# Mutating a minibinder against RecX

The target is regulatory protein RecX from Formimonas warabiya.

Target sequence: MMNDPLKQKNALTYALKLLNLRPRSKEEMKKVLAAHDYPVEEINQVVFSLVQLDYLNDVKFMESWCYYRKQISPRGRWFVKRELHVKGISVQDLEAYFDHFYSLEEEKDCLDRLIHKQATRKMGSGNICAETEKEQHKIFSSLMRKGFDRELIFQALNLLQPK

Starting minibinder: DIFRELLESESGFSMRFMFGFFIATLEEIESSSDSDDDDDEEDIEEDRRLFSEFLAVLAEVNPELYRAFIELLSS

Backbone model:
């Protein structure tokens, strides 16, 4: 069936509007266009064209998302790598680029900032985190859910505990 | 802090992208079936606090971009 030219232009126009807001992975773009009922064949053609024009670039998306997760809304490297995989970043791109965009040293810095922020809130009440096992368990669990390396968490929490 | 540094860069490109990523994160949180967990609720509230801080700085430094993003949130 021949596609309506207006409908095809609408898919590309919509895609460009979304990209003006923020970067997207190729897979995210395909999912968004599918959610707006564009035919798969038109979606694939639009995505292919945007890749050729460098408006879609999974490596650039990965760099931007890692920056966001490192600087704005911190998560551990395991969490971020999983997010990128779910967003359709290939195993090849993750293996080739992820460590450059989010290093182990940067993960430690993110973790230290989060712990200082949480410790400041708790210790501002006059209590040290070490006074309650329940509170330590909540902090440890929260950092594990955010995907930080278990050994880094132990090291950081031990530096905060009296002994 | 980082929010103000991002907003004061010459490239509104980075600021637009960071706010777009905030929106995407909020949408993922709101669609989570596990949002009723007390521990998850604390993490969600922390993210919302960060979004509020960012919005406040955005409104101060770049009101036009703030209004553009508020319109997107409404659509």
């Amino acid at each position: 069936m021949m596609n309506d030219p207006l409908k095809q232009k609408n898919a590309l126009t919509y895609a460009l509007k979304l990209l003006n807001l923020r970067p997207r992975s190729k897979e995210e773009m395909k999912k968004v266009l599918a959610a707006h009922d564009y035919p798969v064949e038109e979606i694939n053609q639009v995505v292919f064209s945007l890749v050729q024009l460098d408006y879609l670039n999974d490596v650039k998306f990965m760099e931007s998302w890692c920056y966001y997760r490192k600087q704005i809304s911190p998560r551990g490297r395991w969490f971020v790598k999983r997010e990128l995989h779910v967003k359709g970043i290939s195993v090849q791109d993750l293996e080739a680029y992820f460590d450059h965009f989010y290093s182990l040293e940067e993960e430690k810095d993110c973790l230290d900032r989060l712990i200082h922020k949480q410790a400041t809130r708790k210790m501002g009440s006059g209590n040290i985190c070490a006074e309650t096992e329940k509170e330590q368990h909540k902090i440890f669990s929260s950092l594990m859910r955010k995907g930080f390396d278990r050994e880094l968490i132990f090291q950081a929490l031990n530096l905060l505990q009296p002994k | 802090d980082i929010f103000r540094e991002l907003l004061e860069s010459e490239s509104g490109f980075s600021m637009r992208f960071m706010f777009g990523f905030f929106i995407a994160t909020l949408e993922e949180i709101e669609s989570s079936s596990d949002s009723d967990d007390d521990d998850d609720e604390e993490d969600i509230e922390e993210d919302r606090r960060l979004f509020s801080e960012f919005l406040a700085v955005l409104a101060e430094v770049n009101p036009e971009l703030y209004r553009a993003f508020i319109e997107l949130l409404s659509s």

All structures and binding changes here are computed predictions, with no measurement to confirm them.

Design 1. E28R/F51T changes the starting binder, our first reference. Its Glu28 forms a salt bridge with the target's Lys87 and lies near Glu83, while Phe51 has no steady contact. Predicted binding is reduced, and no reliable pose emerges. Arginine may repel Lys87, or losing Phe51 may loosen the binder's fold.

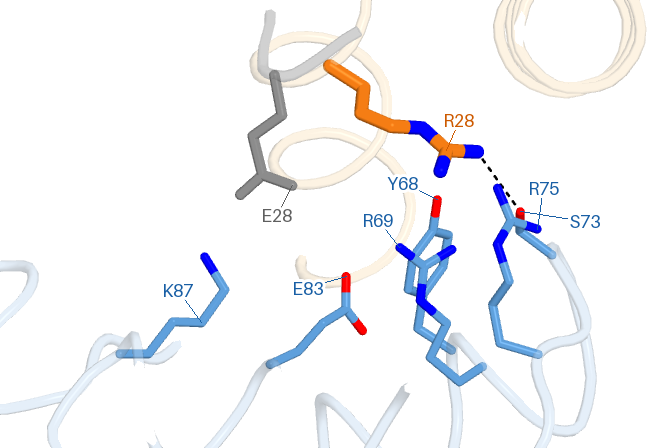
E28R near the target's Glu83 and Lys87, with the old side chain gray, the new one orange and target residues blue. Dashes in these pictures mark polar contacts in a single prediction; the text follows the consensus of the predictions, so the two can differ.

Design 2. S14K replaces a second-helix serine that makes no lasting target contact. The modelled interaction gets much stronger. Lys14 lies against the target's Tyr67, and the binder's Glu10 gains a hydrogen bond to that tyrosine. A long, positively charged side chain may suit the aromatic ring and help settle its neighbours. This becomes the reference.

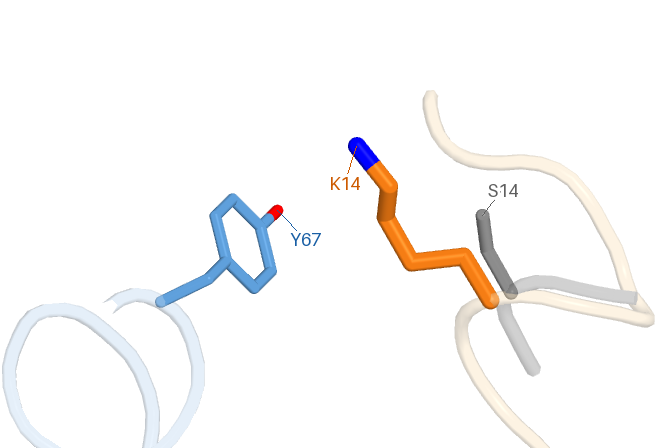
S14K beside the target's Tyr67.

Design 3. F3M/D47A alters Phe3, which rests on the target's Ile72, and Asp47, which pairs with its Arg75. The combination is predicted to impair binding greatly, leaving the pose uncertain. Losing either the aromatic packing or the salt bridge could be responsible.

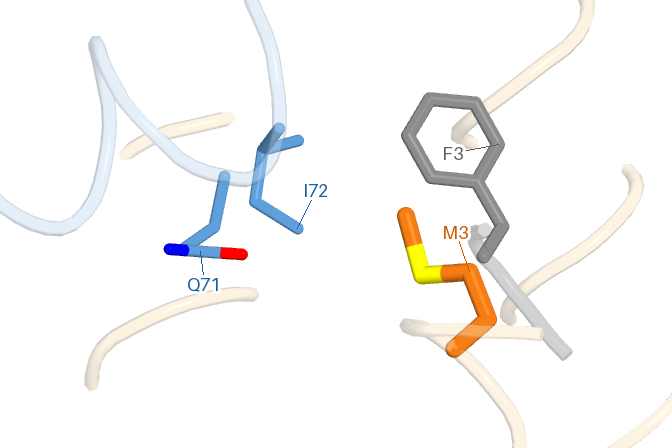
F3M with the target's Gln71 and Ile72.

Design 4. F17T shrinks a second-helix residue that covers the target's Leu21, Arg22 and Pro23. Predicted binding is improved. Thr17 keeps only the Pro23 contact, while the binder's Arg16 now leans on the target's Asn20. Perhaps the smaller side chain lets the helix sit more comfortably. The reference now carries S14K/F17T.

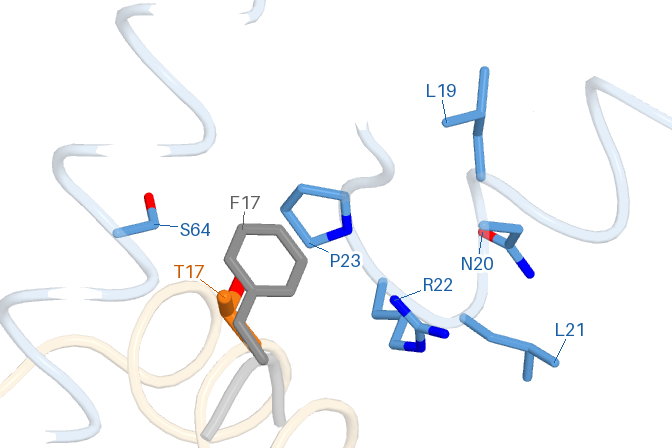
F17T near the target's Leu21, Arg22 and Pro23.

Design 5. L6A trims a first-helix leucine that touches the target's Gln71. The modelled interaction gets much weaker. Ala6 only grazes the target's Tyr67, and the binder's Leu50 loses contact with Ser73. Alanine is probably too short to fill this edge of the interface.

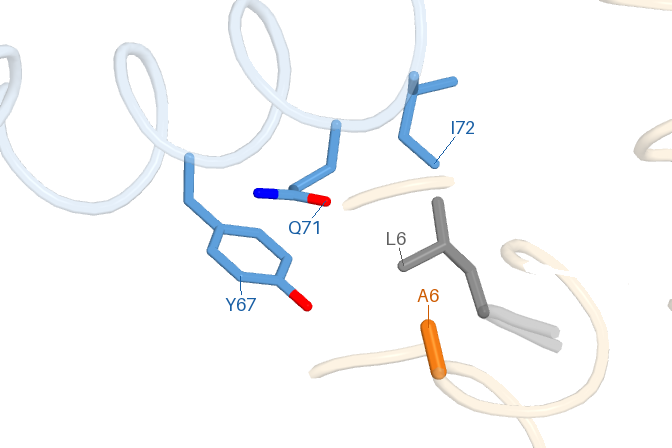
L6A with the target's Tyr67, Gln71 and Ile72.

Design 6. E53L changes a third-helix glutamate that forms a salt bridge with the target's Lys117. Predicted binding is sharply reduced, with no dependable pose. Leucine cannot balance the lysine's charge, which likely accounts for the loss.

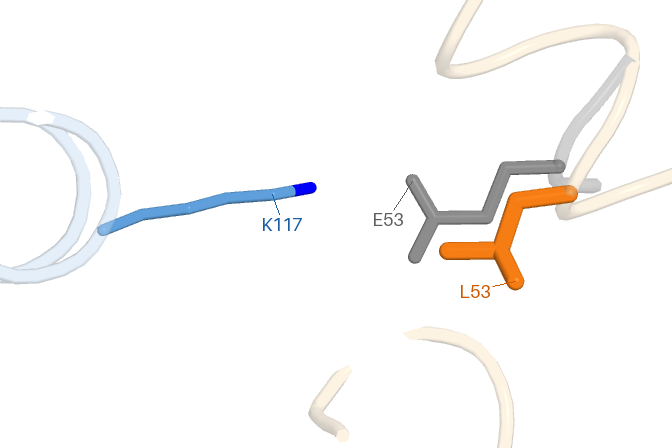
E53L laid onto the earlier design's pose, beside the target's Lys117.

Design 7. E46S affects the same helix, where Glu46 pairs with the target's Lys146. The mutation is predicted to impair binding severely. Ser46 finds no steady partner, and the binder's Arg16 loses contacts with the target's Asn20. Serine seems to lack the reach and charge needed for Lys146.

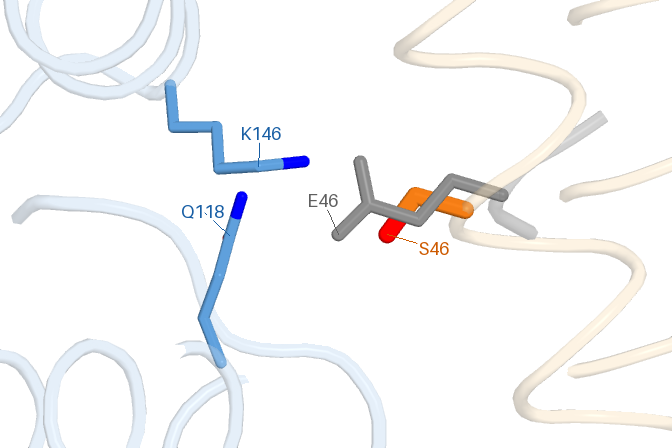
E46S near the target's Gln118 and Lys146.

Design 8. F21I swaps a second-helix ring that sits among the target's Arg22, Pro23, Phe61, Ser64, Trp65 and Tyr68. The modelled interaction becomes far weaker, and the binder cannot be placed with confidence. Isoleucine is hydrophobic too, but its branched shape probably matches this aromatic pocket poorly.

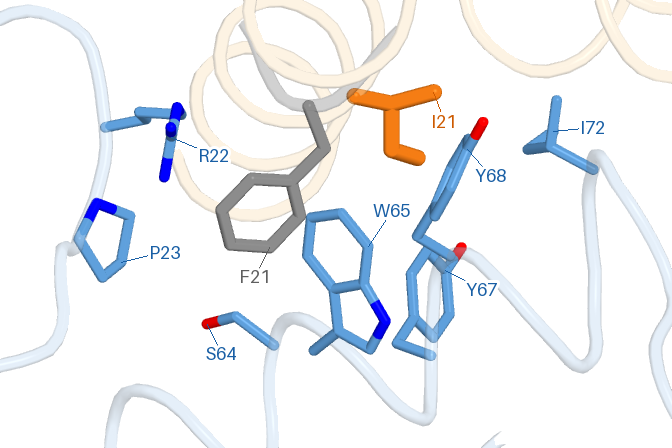
F21I among the target's Arg22, Pro23, Ser64, Trp65 and Tyr68.

Design 9. R16M replaces an arginine that rests against the target's Asn20 and hydrogen-bonds to it, including to its backbone. Predicted binding is reduced. Met16 merely brushes the target's Leu21. Methionine offers length but no hydrogen-bond donors, which may explain the decline.

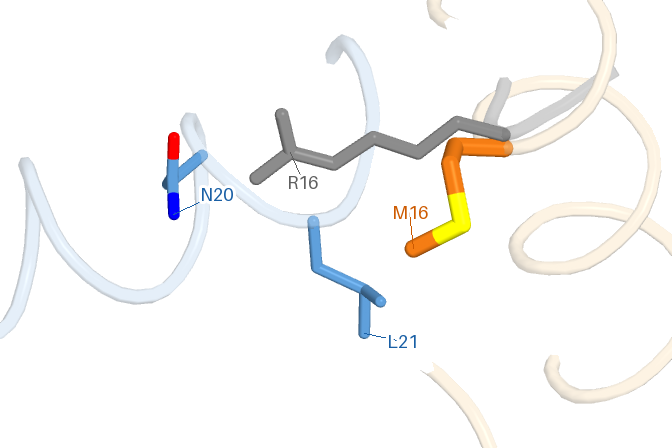
R16M with the target's Asn20 and Leu21.

Design 10. K14E/F21W reverses the charge resting on the target's Tyr67 and enlarges the ring in the pocket by Trp65 and Tyr68. Together they are predicted to impair binding greatly. Trp21 keeps most pocket contacts and hydrogen-bonds to the target's Ser64, but Glu14 has no steady partner and the binder's Glu10 lets go of Tyr67. The charge reversal is a plausible cause, though tryptophan's bulk could also contribute.

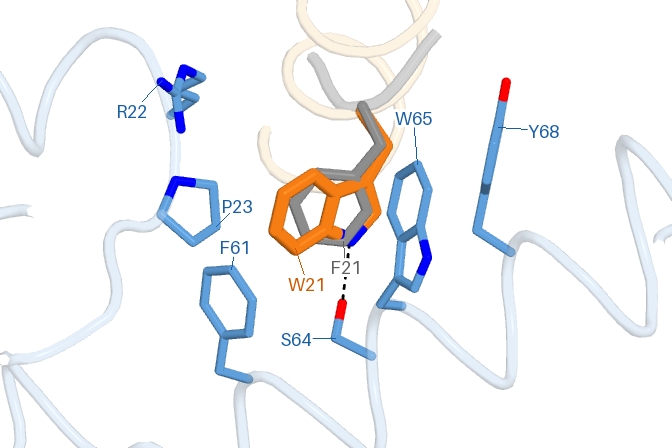
F21W among the target's Pro23, Phe61, Ser64, Trp65 and Tyr68.

Design 11. K14L/D34E changes the lysine on the target's Tyr67 and a loop aspartate with no regular target contact. The modelled interaction gets much weaker. Leu14 still touches Tyr67 and Glu34 stays unengaged, but the binder's Glu10 and Arg16 each lose a hydrogen bond to the target. Packing alone may therefore not explain lysine's benefit, although an effect of D34E cannot be excluded.

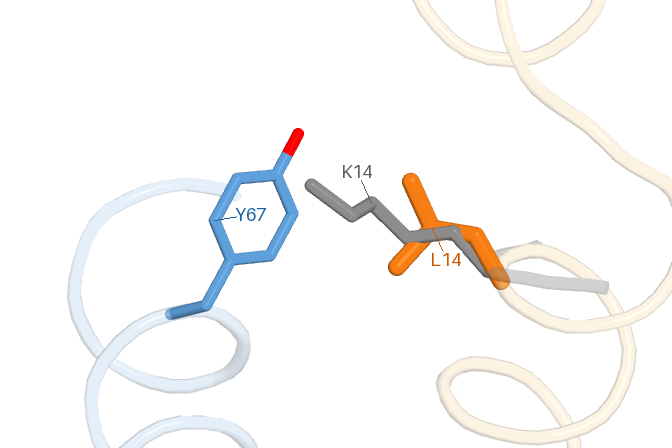
K14L beside the target's Tyr67.

Design 12. F22V/F54L exchanges two rings: Phe22 lies on the target's Tyr68 and Ile72, and Phe54 just reaches Ile72. Predicted binding is greatly reduced. Val22 hardly meets either former partner, while Leu54 remains marginal. Lost packing at position 22 is a likely cause, but Phe54 may also support the binder's core.

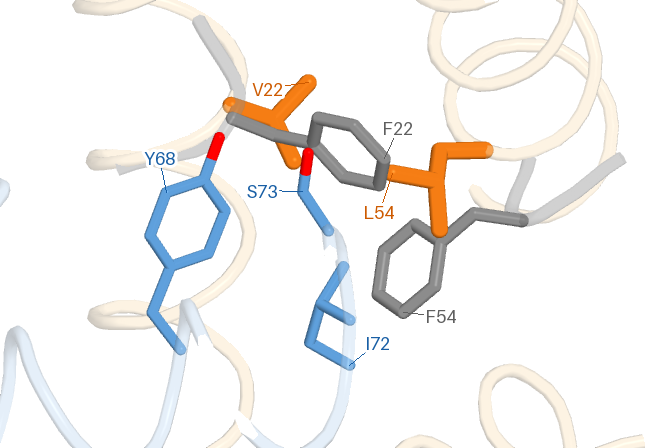
F22V/F54L with the target's Tyr68, Ile72 and Ser73.

Design 13. F21V puts a small branched side chain in place of the ring nestled by the target's Phe61, Trp65 and Tyr68. It is predicted to impair binding heavily, and no convincing pose is found. Like isoleucine, valine presumably leaves too much of the pocket empty.

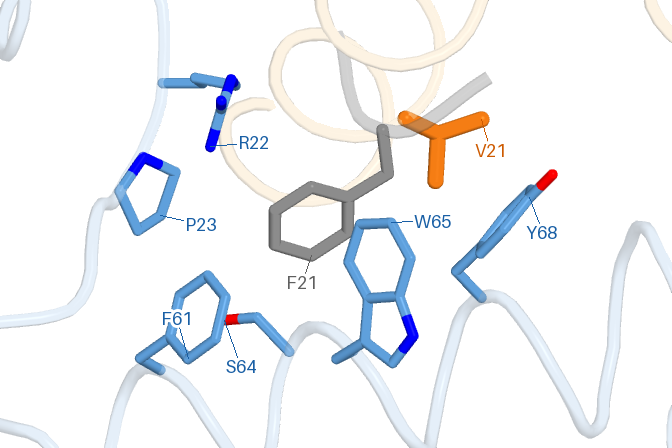
F21V among the target's Pro23, Phe61, Trp65 and Tyr68.

Design 14. F21N replaces that same pocket-filling ring with a polar amide. The modelled interaction gets far weaker. Asn21 hydrogen-bonds to the target's Ser64 and touches Trp65 and Tyr68, but misses Arg22, Pro23 and Phe61. The new polar bonds apparently cannot replace a broad aromatic surface.

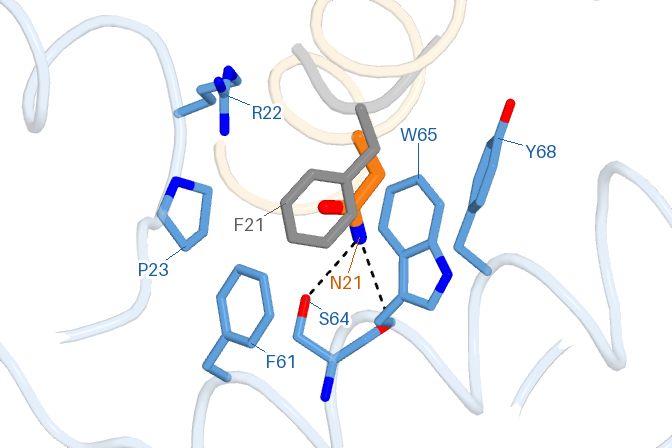
F21N with the target's Ser64, Trp65 and Tyr68.

Design 15. M18F/D47E changes Met18, which contacts the target's Tyr67, Tyr68 and Ile72, and Asp47, the partner of its Arg75. The pair is predicted to improve binding. Phe18 sits on Tyr67 and Ile72, while Glu47 keeps the salt bridge and adds a hydrogen bond to the target's Ser73. The binder's Phe21 backbone and Thr25 gain hydrogen bonds to Tyr68 and Arg69, respectively, though Lys14 leaves Tyr67. The rigid ring, the longer acid or both may help, and both enter the reference.

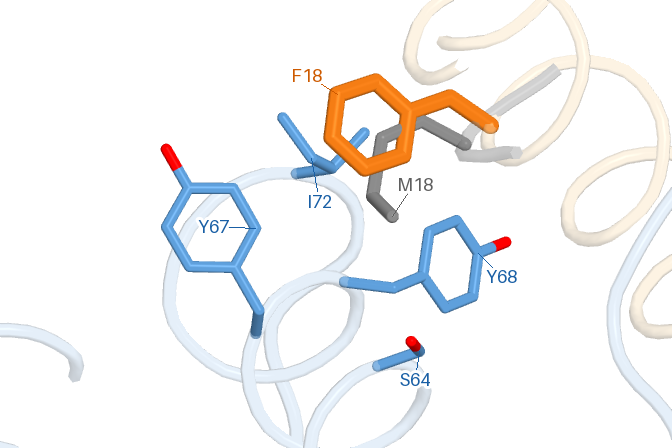
M18F with the target's Tyr67, Tyr68 and Ile72.

Design 16. A24D adds a charge to the second helix, where alanine lightly touches the target's Arg22. Predicted binding is essentially unchanged. Asp24 forms salt bridges with Arg22 and Lys87 but also approaches the target's own Glu28, so attraction and repulsion may cancel. The reference stays.

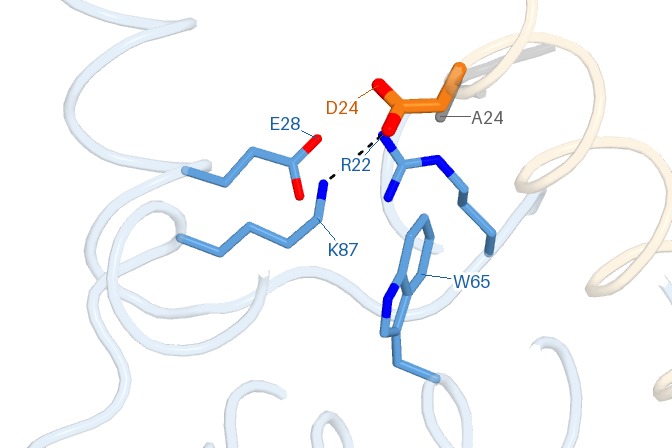
A24D near the target's Arg22, Glu28, Trp65 and Lys87.

Design 17. I23L reshapes a second-helix residue with no persistent target contact. The modelled interaction stays about the same. Leu23 is also out of contact, so this conservative swap probably matters little to the interface, and it is not kept.

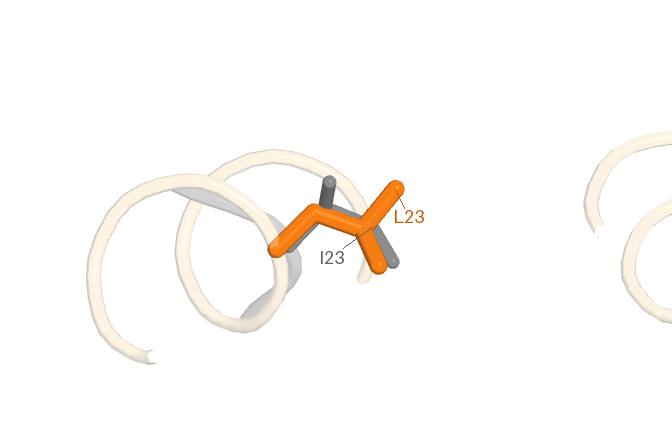
I23L, with no target residue close enough to draw.

The best overall is design 15, carrying S14K/F17T/M18F/D47E. It has a confidently modelled interface and much stronger predicted binding than the start.

Final sequence: DIFRELLESESGFKMRTFFGFFIATLEEIESSSDSDDDDDEEDIEEERRLFSEFLAVLAEVNPELYRAFIELLSS

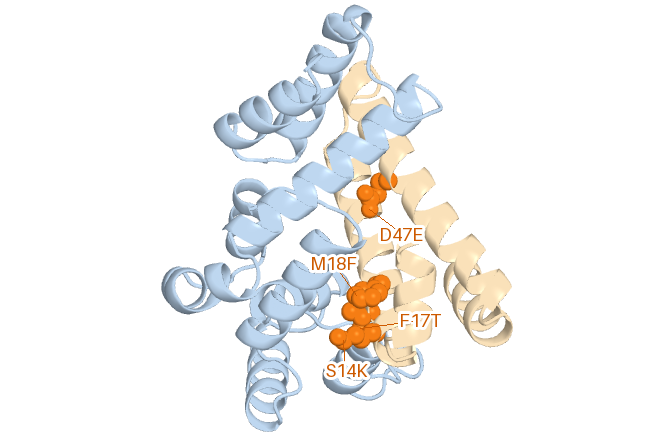
The final complex, with the target pale blue, the binder pale orange and the side chains that differ from the start as orange spheres.

Against RecX, the predictions favor a hydrophobic centre on the binder's second helix. Phe21 fills the pocket around the target's Pro23, Phe61, Trp65 and Tyr68, with Phe18 and Phe22 covering the neighbouring Tyr67, Tyr68 and Ile72. Around this centre, they favor leucine at binder position 6, a compact threonine at 17, arginine at 16 and lysine at 14, although the final model no longer shows Lys14 packed on Tyr67.

They also favor acids along the third helix, facing the target's basic residues: Glu46 with Lys146, Glu53 with Lys117 and, on less direct evidence, Glu47 with Arg75. Avoid neutralizing these acids, shortening Leu6, or putting branched or small polar side chains at position 21. An added salt bridge may bring no predicted gain when a like charge sits beside it.